The target is thioredoxin from Chitinophaga skermanii.

Target sequence: MIFVTSDNRFESDVLYVDKLVLVDVVAEWCRPCKEMRPIMEELAKTFAGKLIVGLIDLDSNPKTAKHYKIHSIPTFLLFKNGKLVEKIVGAHPMAEFVKHIEKHGSV

Starting nanobody, numbered sequentially rather than by an antibody scheme: QVQLQESGGGLVQPGGSLRLSCAASGSSVSLYVAGWYRQAPGKQREPVAISLIDGSTKYAEPVKGRFTISRDNAQNKVYLQMNSLKPEDTAVYYCWLFDEYTGPISWGQGTQVTVSS

Predicted complex (target, then binder):
């Protein structure tokens, strides 16, 4: 449903994937990150087969956090064919994510 | 924007103690999740201690029982009390604040802690 990735697995889990991948950047101490989890789970169900939803923890994955310049959480990184196509900062309603996913949803 | 300045680092012998201080300006520390990271030369940063807004705390396993995070709202500071210091604790220590309402994380410039005989 939602997979967990890391600095060491990011390339294979996210970049070398032939679907859209939405990565939720979080931390255990981030309350709004936890509040967004039901929306991320619903997106994974709604776009099953077209979208893969992943999660990466900021504290244990400093390389990814630094590379994508994560200065706020939650932050959502949308990848298409290994390329970052959207960086969505902050908590948002599900409809906002649906717009971004549908914008990039054709291969 | 919130600004953070760490102090209190230095050279200490194994088994010694230090208290790190993080002075905040621009906003009250009571409004933030607060924490400490550390980074040793050639290594990735790692979490040390966290103080949630509700007062609860969490610690990384290597420092549990030895380090204590605390706040002084009157002086607008966050502290890290470090006891029973070991050479493995040698690192630059960074204070951070997280605004869980708006999402931003602010970091200080760091203070060096060296544990050596």
């Amino acid at each position: 449903m939602i997979f967990v990735t890391s600095d060491n697995r990011f390339e294979s889990d996210v970049l070398y994937v032939d679907k859209l991948v939405l990565v939720d950047v979080v931390a255990e101490w981030c309350r709004p990150c936890k509040e967004m989890r039901p929306i991320m789970e619903e997106l994974a169900k709604t776009f099953a087969g077209k979208l893969i939803v992943g999660l990466i923890d900021l504290d244990s994955n400093p390389k990814t956090a630094k590379h994508y310049k994560i200065h706020s959480i939650p932050t959502f990184l949308l990848f298409k064919n290994g390329k970052l196509v959207e960086k969505i900062v902050g908590a948002h309603p599900m409809a906002e994510f649906v717009k971004h996913i549908e914008k990039h949803g054709s291969v | 924007q919130v600004q953070l300045q760490e102090s209190g680092g230095g050279l200490v012998q194994p088994g010694g103690s230090l208290r790190l201080s993080c002075a905040a300006s621009g906003s009250s520390v009571s409004l933030y999740v607060a924490g400490w990271y550390r980074q040793a030369p050639g290594k990735q940063r790692e979490p040390v201690a966290i103080s949630l807004i509700d007062g609860s705390t969490k610690y990384a396993e290597p420092v549990k029982g030895r380090f204590t995070i605390s706040r002084d709202n009157a002086q607008n500071k966050v502290y890290l009390q470090m006891n029973s210091l070991k050479p493995e604790d040698t690192a630059v220590y960074y204070c951070w604040l997280f605004d869980e309402y708006t999402g931003p994380i602010s970091w200080g410039q760091g203070t060096q802690v060296t544990v050596s005989s």

All structures here are modeled, and every effect on binding is a prediction drawn from them, not a measurement.

## Mutant 1: Trp96 and Glu100

The binder's CDR3 loop takes isoleucine in place of Trp96, which rests against target Trp29, and phenylalanine in place of Glu100, which forms a salt bridge with target Arg31. With these substitutions, it is predicted to bind far less tightly than the starting design, which remains the baseline. No reliable pose emerges. Losing either the aromatic surface or the charge pair could be responsible.

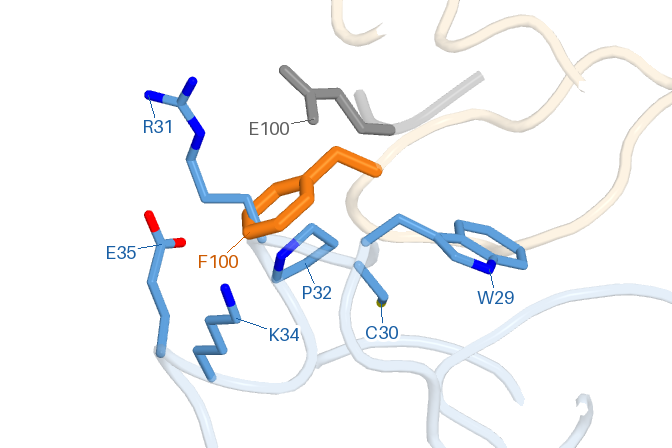
Phenylalanine (orange) in place of Glu100 (gray), overlaid on the baseline pose near target Arg31 and Pro32 (blue). The close-ups each come from a single predicted structure, whose polar contacts are dashed; only those that persist from model to model count as bonds in the text.

## Mutant 2: Lys58 and Phe98

Glutamate in place of Lys58 reverses a charge paired with target Glu28. Aspartate in place of Phe98 removes a ring touching target Trp29, Cys30, Pro32 and Ile73. Against the baseline, the pair confers greatly diminished predicted binding, and the binder's placement is uncertain. Repulsion from Glu28 and a charge in a nonpolar patch are both plausible causes.

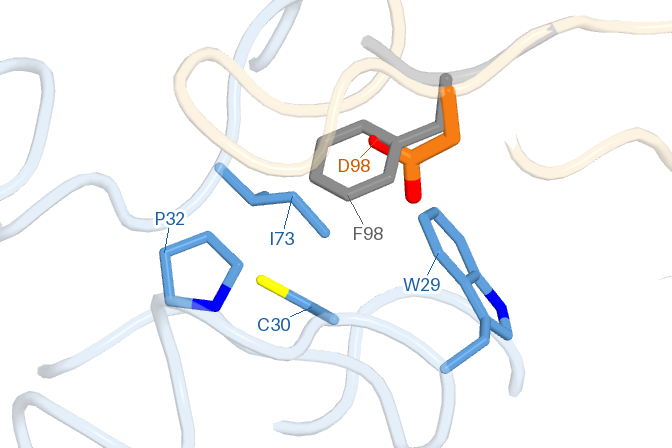
Aspartate in place of Phe98, overlaid on the baseline pose beside target Trp29, Cys30, Pro32 and Ile73.

## Mutant 3: Phe98 and Pro104

Serine in place of Phe98 removes the same ring, while arginine in place of Pro104 alters a residue that only grazes target His71 and Ser72. The model estimates that binding falls sharply, and finds no dependable arrangement. Serine is probably too small and polar to cover the patch, though arginine may contribute.

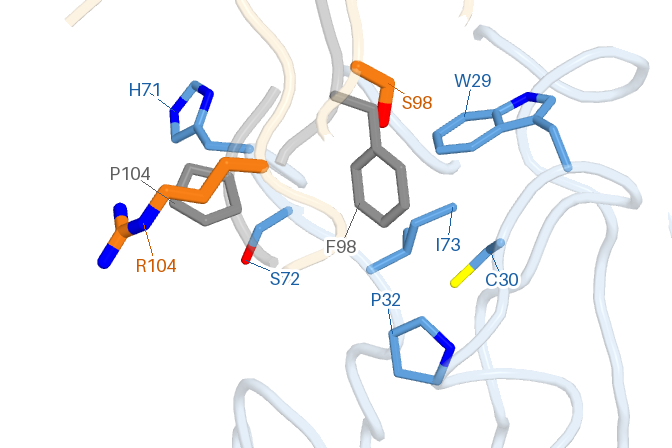
Serine in place of Phe98 and arginine in place of Pro104, with target Trp29, Pro32, His71 and Ser72.

## Mutant 4: Gly103

Phenylalanine in place of Gly103 adds a side chain where the binder's backbone hydrogen-bonds to that of target Ile73. The prediction is severely impaired binding. Without a trustworthy pose, contacts cannot explain the result; the loop, in this sequence context, may accommodate the ring poorly.

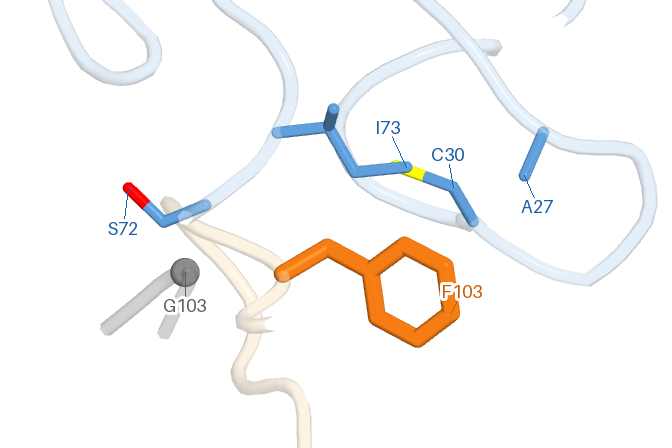
Phenylalanine in place of Gly103, with target Ala27, Cys30, Ser72 and Ile73.

## Mutant 5: Phe98

Glutamate in place of Phe98 changes only the residue covering target Trp29, Cys30, Pro32 and Ile73. The binder is expected to hold the target far less firmly. Its position is unresolved, but here the loss traces to one substitution, probably because a carboxylate is costly to bury against nonpolar groups.

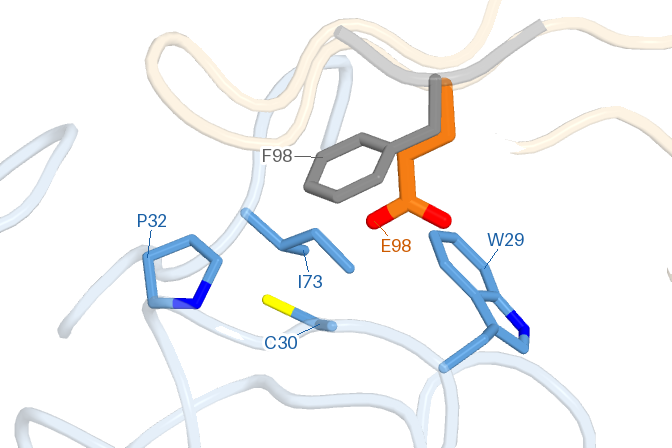
Glutamate in place of Phe98, superimposed on the baseline pose with target Trp29, Cys30, Pro32 and Ile73.

## Mutant 6: Ile105

Proline in place of Ile105 alters a residue that contacts target Trp29 and Ile73 and shares a backbone hydrogen bond with target His71. The mutant is predicted to bind much less tightly, with no well-defined complex. Proline lacks an amide hydrogen and restricts the backbone, so it may disturb both pairing and packing.

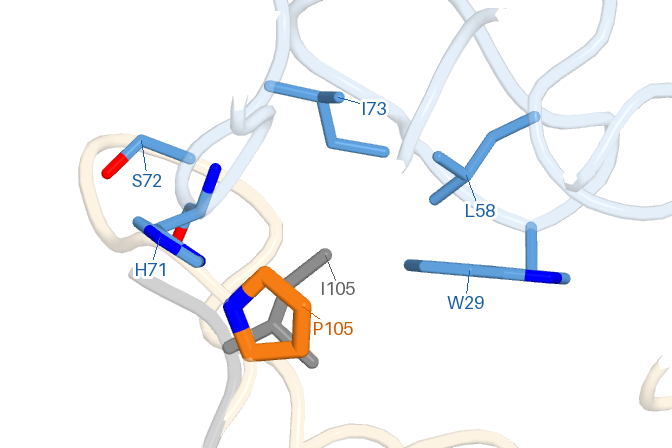
Proline in place of Ile105, overlaid on the baseline pose near target Trp29, His71 and Ile73.

## Mutant 7: Ile50 and Gly103

The binder carries leucine in place of Ile50, a CDR2 neighbor of target Trp29, and arginine in place of Gly103, the backbone partner of target Ile73. Relative to the baseline, these confer much weaker computed binding. No convincing pose results, and the two effects cannot be separated.

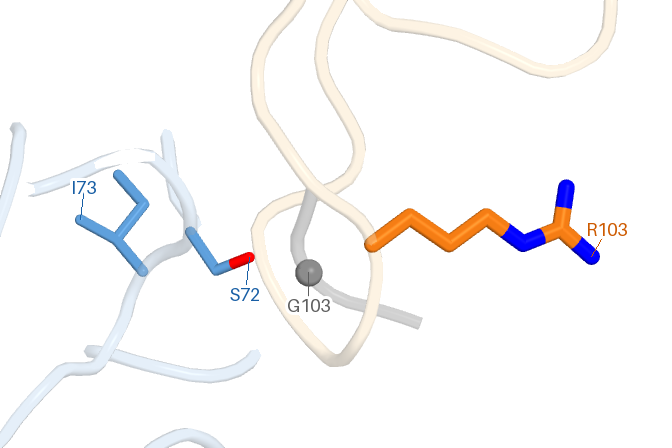
Arginine in place of Gly103, superimposed on the baseline pose beside target Ser72 and Ile73.

## Mutant 8: Gly103

Leucine in place of Gly103 puts an aliphatic side chain at the backbone link to target Ile73. The model estimates a large loss of binding and cannot place the binder reliably. Three different replacements have now fared poorly on this baseline, suggesting that its loop benefits from glycine's flexibility or small size.

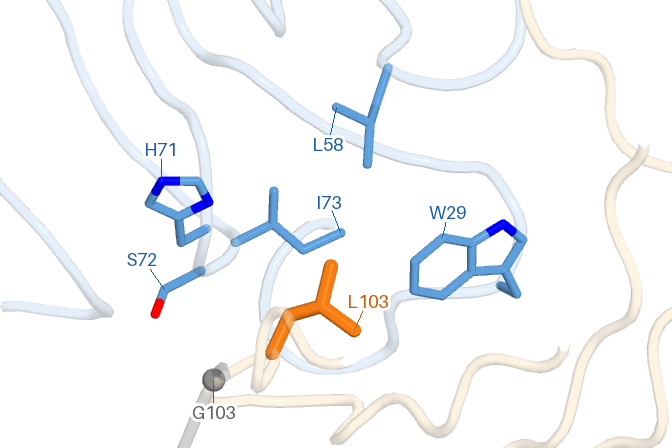
Leucine in place of Gly103, overlaid on the baseline pose with target His71, Ser72 and Ile73.

## Mutant 9: Leu52

Isoleucine in place of Leu52 moves the branch point of a CDR2 side chain lying against target Trp29. The computed result is impaired binding. Ile52 only brushes the indole, and binder Val33 loses its contact with that ring too. Shape evidently matters here even when hydrophobicity is conserved.

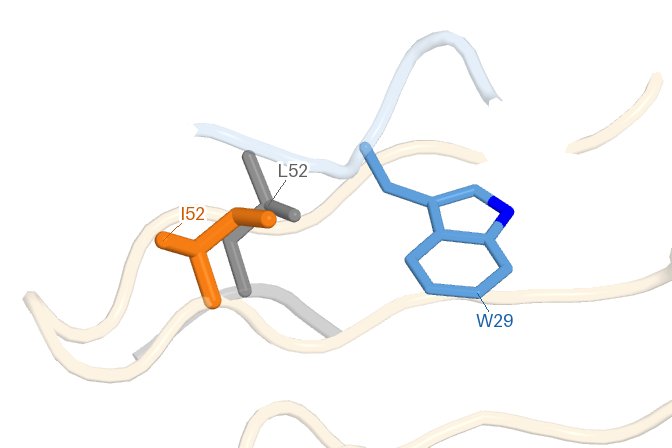
Isoleucine in place of Leu52, beside target Trp29.

## Mutant 10: Ile105

Leucine in place of Ile105 reshapes the side chain touching target Trp29 and Ile73. The binder is predicted to hold the target far less firmly, and its pose is uncertain. Isoleucine's β-branch may provide a closer fit, or favor the extended backbone that pairs with target His71.

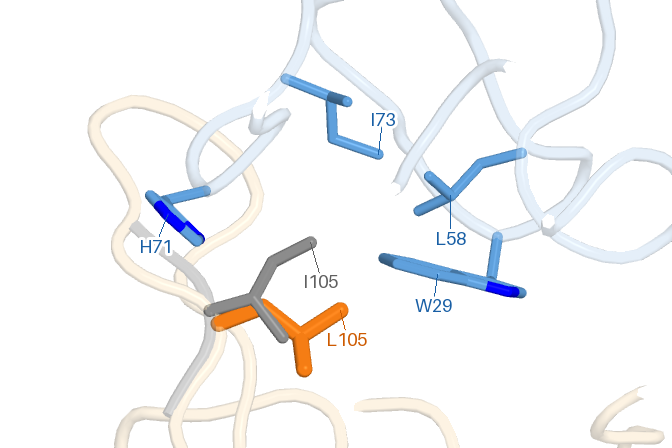
Leucine in place of Ile105, overlaid on the baseline pose near target Trp29, Leu58, His71 and Ile73.

## Mutant 11: Ile50

Phenylalanine in place of Ile50 exchanges an aliphatic neighbor of target Trp29 for an aromatic one. In the model, the binder appears to bind more tightly, and this mutant becomes the baseline. Phe50 keeps the Trp29 contact and reaches target Glu28, against which binder Lys58 now also packs. The broader ring probably fills this part of the interface more completely.

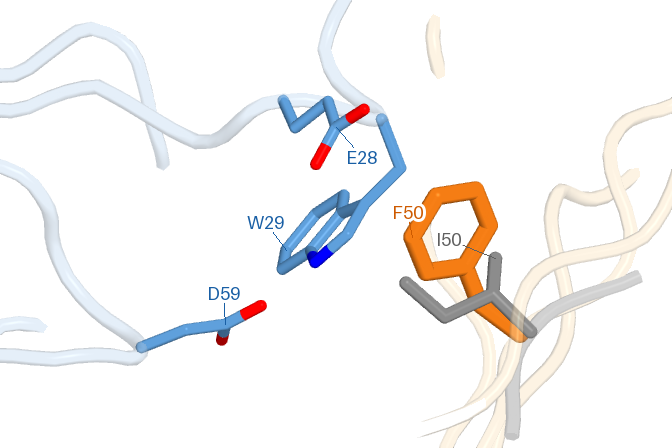
Phenylalanine in place of Ile50, with target Glu28, Trp29 and Asp59.

## Mutant 12: Leu31 and Phe50

Glycine in place of Leu31 changes a CDR1 residue with no persistent target contact, and isoleucine in place of Phe50 removes the ring touching target Glu28 and Trp29. Compared with the baseline, the pair confers diminished predicted binding. Ile50 reaches only Trp29, while packing is lost between binder Lys58 and target Glu28, and between binder Pro47 and target Asp59. The reversion is the likely cause, although glycine may play a part.

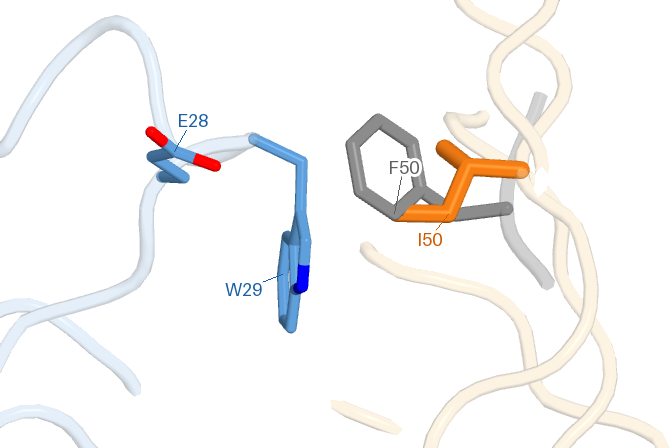
Isoleucine in place of Phe50, beside target Glu28 and Trp29.

## Mutant 13: Glu100

Leucine in place of Glu100 neutralizes a residue that lies against target Arg31 and Pro32 and pairs with the arginine's charge. The model estimates that binding drops steeply, leaving no credible pose. As with phenylalanine earlier, a nonpolar side chain seems a poor partner for this arginine.

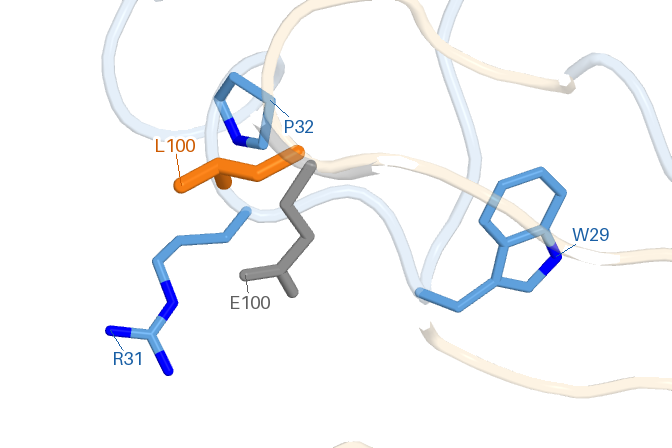
Leucine in place of Glu100, superimposed on the baseline pose with target Trp29, Arg31 and Pro32.

## Mutant 14: Leu52 and Phe98

Tryptophan in place of Leu52 enlarges one neighbor of target Trp29. Threonine in place of Phe98 shrinks another, which also touches target Cys30, Pro32 and Ile73. The calculation gives greatly impaired binding and no settled geometry. This fits the other losses of Phe98, though crowding by tryptophan is also possible.

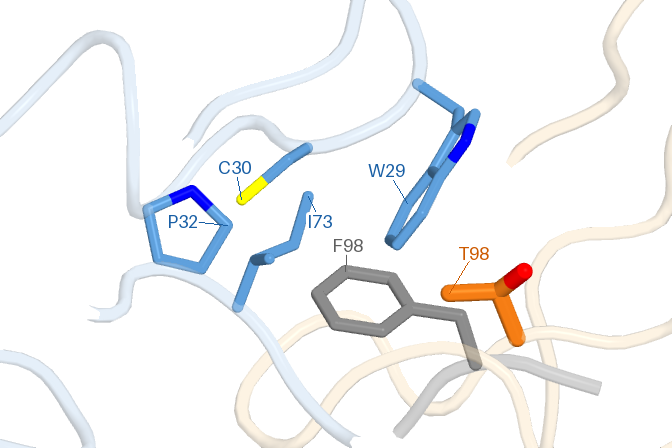
Threonine in place of Phe98, with target Trp29, Cys30, Pro32 and Ile73.

## Mutant 15: Phe50 and Pro104

Tyrosine in place of Phe50 adds a hydroxyl to the ring beside target Glu28 and Trp29. Leucine in place of Pro104 changes a residue that skims target His71 and Ser72. The binder is expected to hold the target more firmly, and both substitutions enter the baseline. Tyr50 retains the packing and adds a hydrogen bond to Glu28, whereas Leu104 remains peripheral. The new bond is a plausible explanation, but releasing proline's constraint may also help.

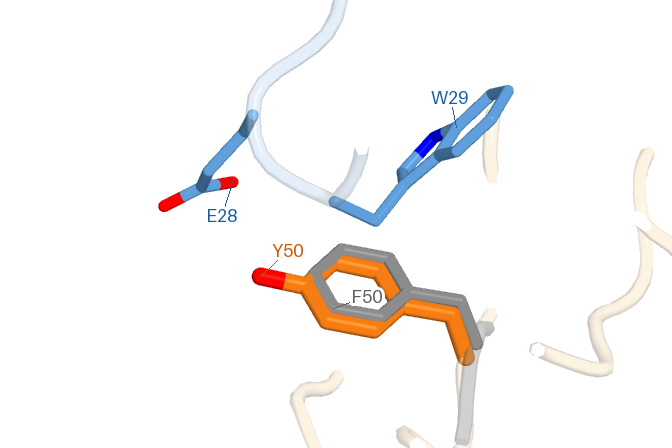
Tyrosine in place of Phe50, beside target Glu28 and Trp29.

## Mutant 16: Trp96

Valine in place of Trp96 substitutes a small branched group for the indole resting against target Trp29. The mutant is predicted to bind far less tightly. Val96 makes no lasting target contact. Binder Tyr50 loses its hydrogen bond to target Glu28, and neither it nor binder Lys58 still packs there, although binder Ile105 gains contact with target Ser72. The large ring seems to support the neighboring interface as well as its own contact.

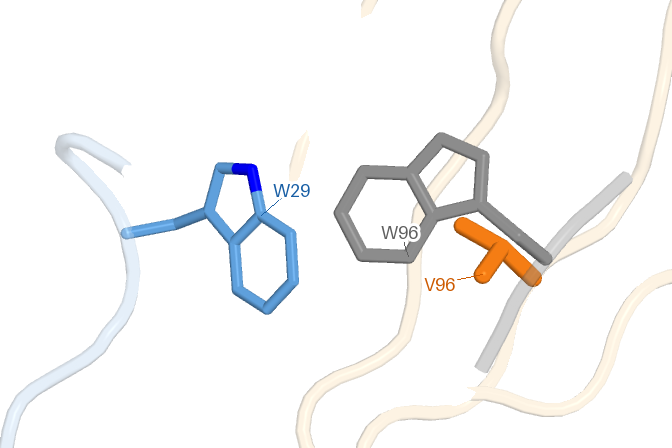
Valine in place of Trp96, with target Trp29.

## Mutant 17: Ser28 and Gly103

The binder takes aspartate in place of Ser28, which has no stable target contact, and phenylalanine in place of Gly103, whose backbone bonds to target Ile73. Judged against the baseline, the pair confers improved predicted binding, and both are kept. Phe103 preserves the backbone bond and lies against target Pro32, Gly90 and Ala91, while binder Leu104 now packs against target His71. Binder Asp28 makes no consistent contact.

The added nonpolar contact probably helps, yet the same phenylalanine fares very poorly in mutant 4. The binder's Tyr50, Leu104 or Asp28 may allow the ring to settle, but no mutant distinguishes among them.

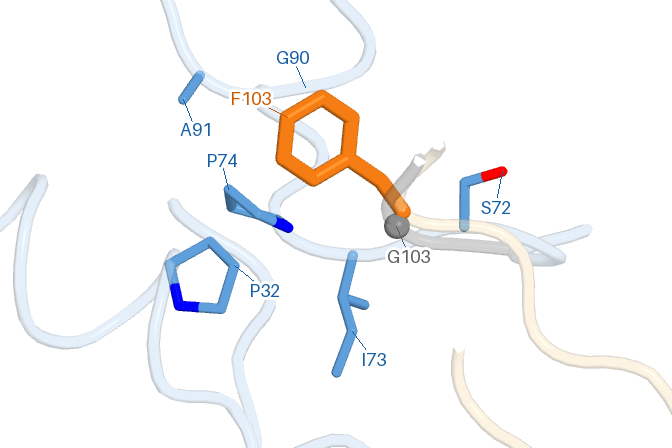
Phenylalanine in place of Gly103, with target Pro32, Ile73, Gly90 and Ala91.

## What the target asks of a binder

Mutant 17 is the best design overall, with a confidently modeled interface and far better predicted binding than the starting nanobody. It carries forward Asp28, Tyr50, Phe103 and Leu104.

Final sequence: QVQLQESGGGLVQPGGSLRLSCAASGSDVSLYVAGWYRQAPGKQREPVAYSLIDGSTKYAEPVKGRFTISRDNAQNKVYLQMNSLKPEDTAVYYCWLFDEYTFLISWGQGTQVTVSS

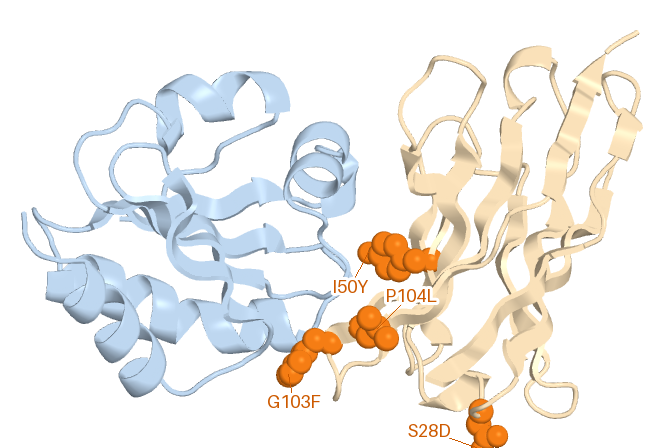
The final complex, with the target pale blue, the binder pale orange and side chains that differ from the start as orange spheres.

The predictions favor a binder that surrounds target Trp29 with closely fitted side chains: large aromatics at Trp96 and Phe98, and aliphatics at Val33, Leu52 and Ile105. Binder position 50 does best with an aromatic ring, and tyrosine there joins Lys58 in engaging target Glu28. Glutamate is favored at binder position 100, beside target Arg31 and Pro32, although the final model shows packing there without the salt bridge.

Binder positions 103 and 105 supply backbone hydrogen bonds to target Ile73 and His71, respectively. Phenylalanine at 103 extends the interface to target Gly90 and Ala91, but is favored only alongside the other retained substitutions. The binder's framework adds contacts that no mutant tests: Tyr37 and Pro47 with target Asp59, and Gln44 with target Pro62 and Lys63.

In the binder, the predictions disfavor shrinking Trp96, putting polar or charged groups at position 98, making position 100 nonpolar and placing proline at 105. Even exchanging leucine and isoleucine at position 52 or 105 is predicted to weaken binding.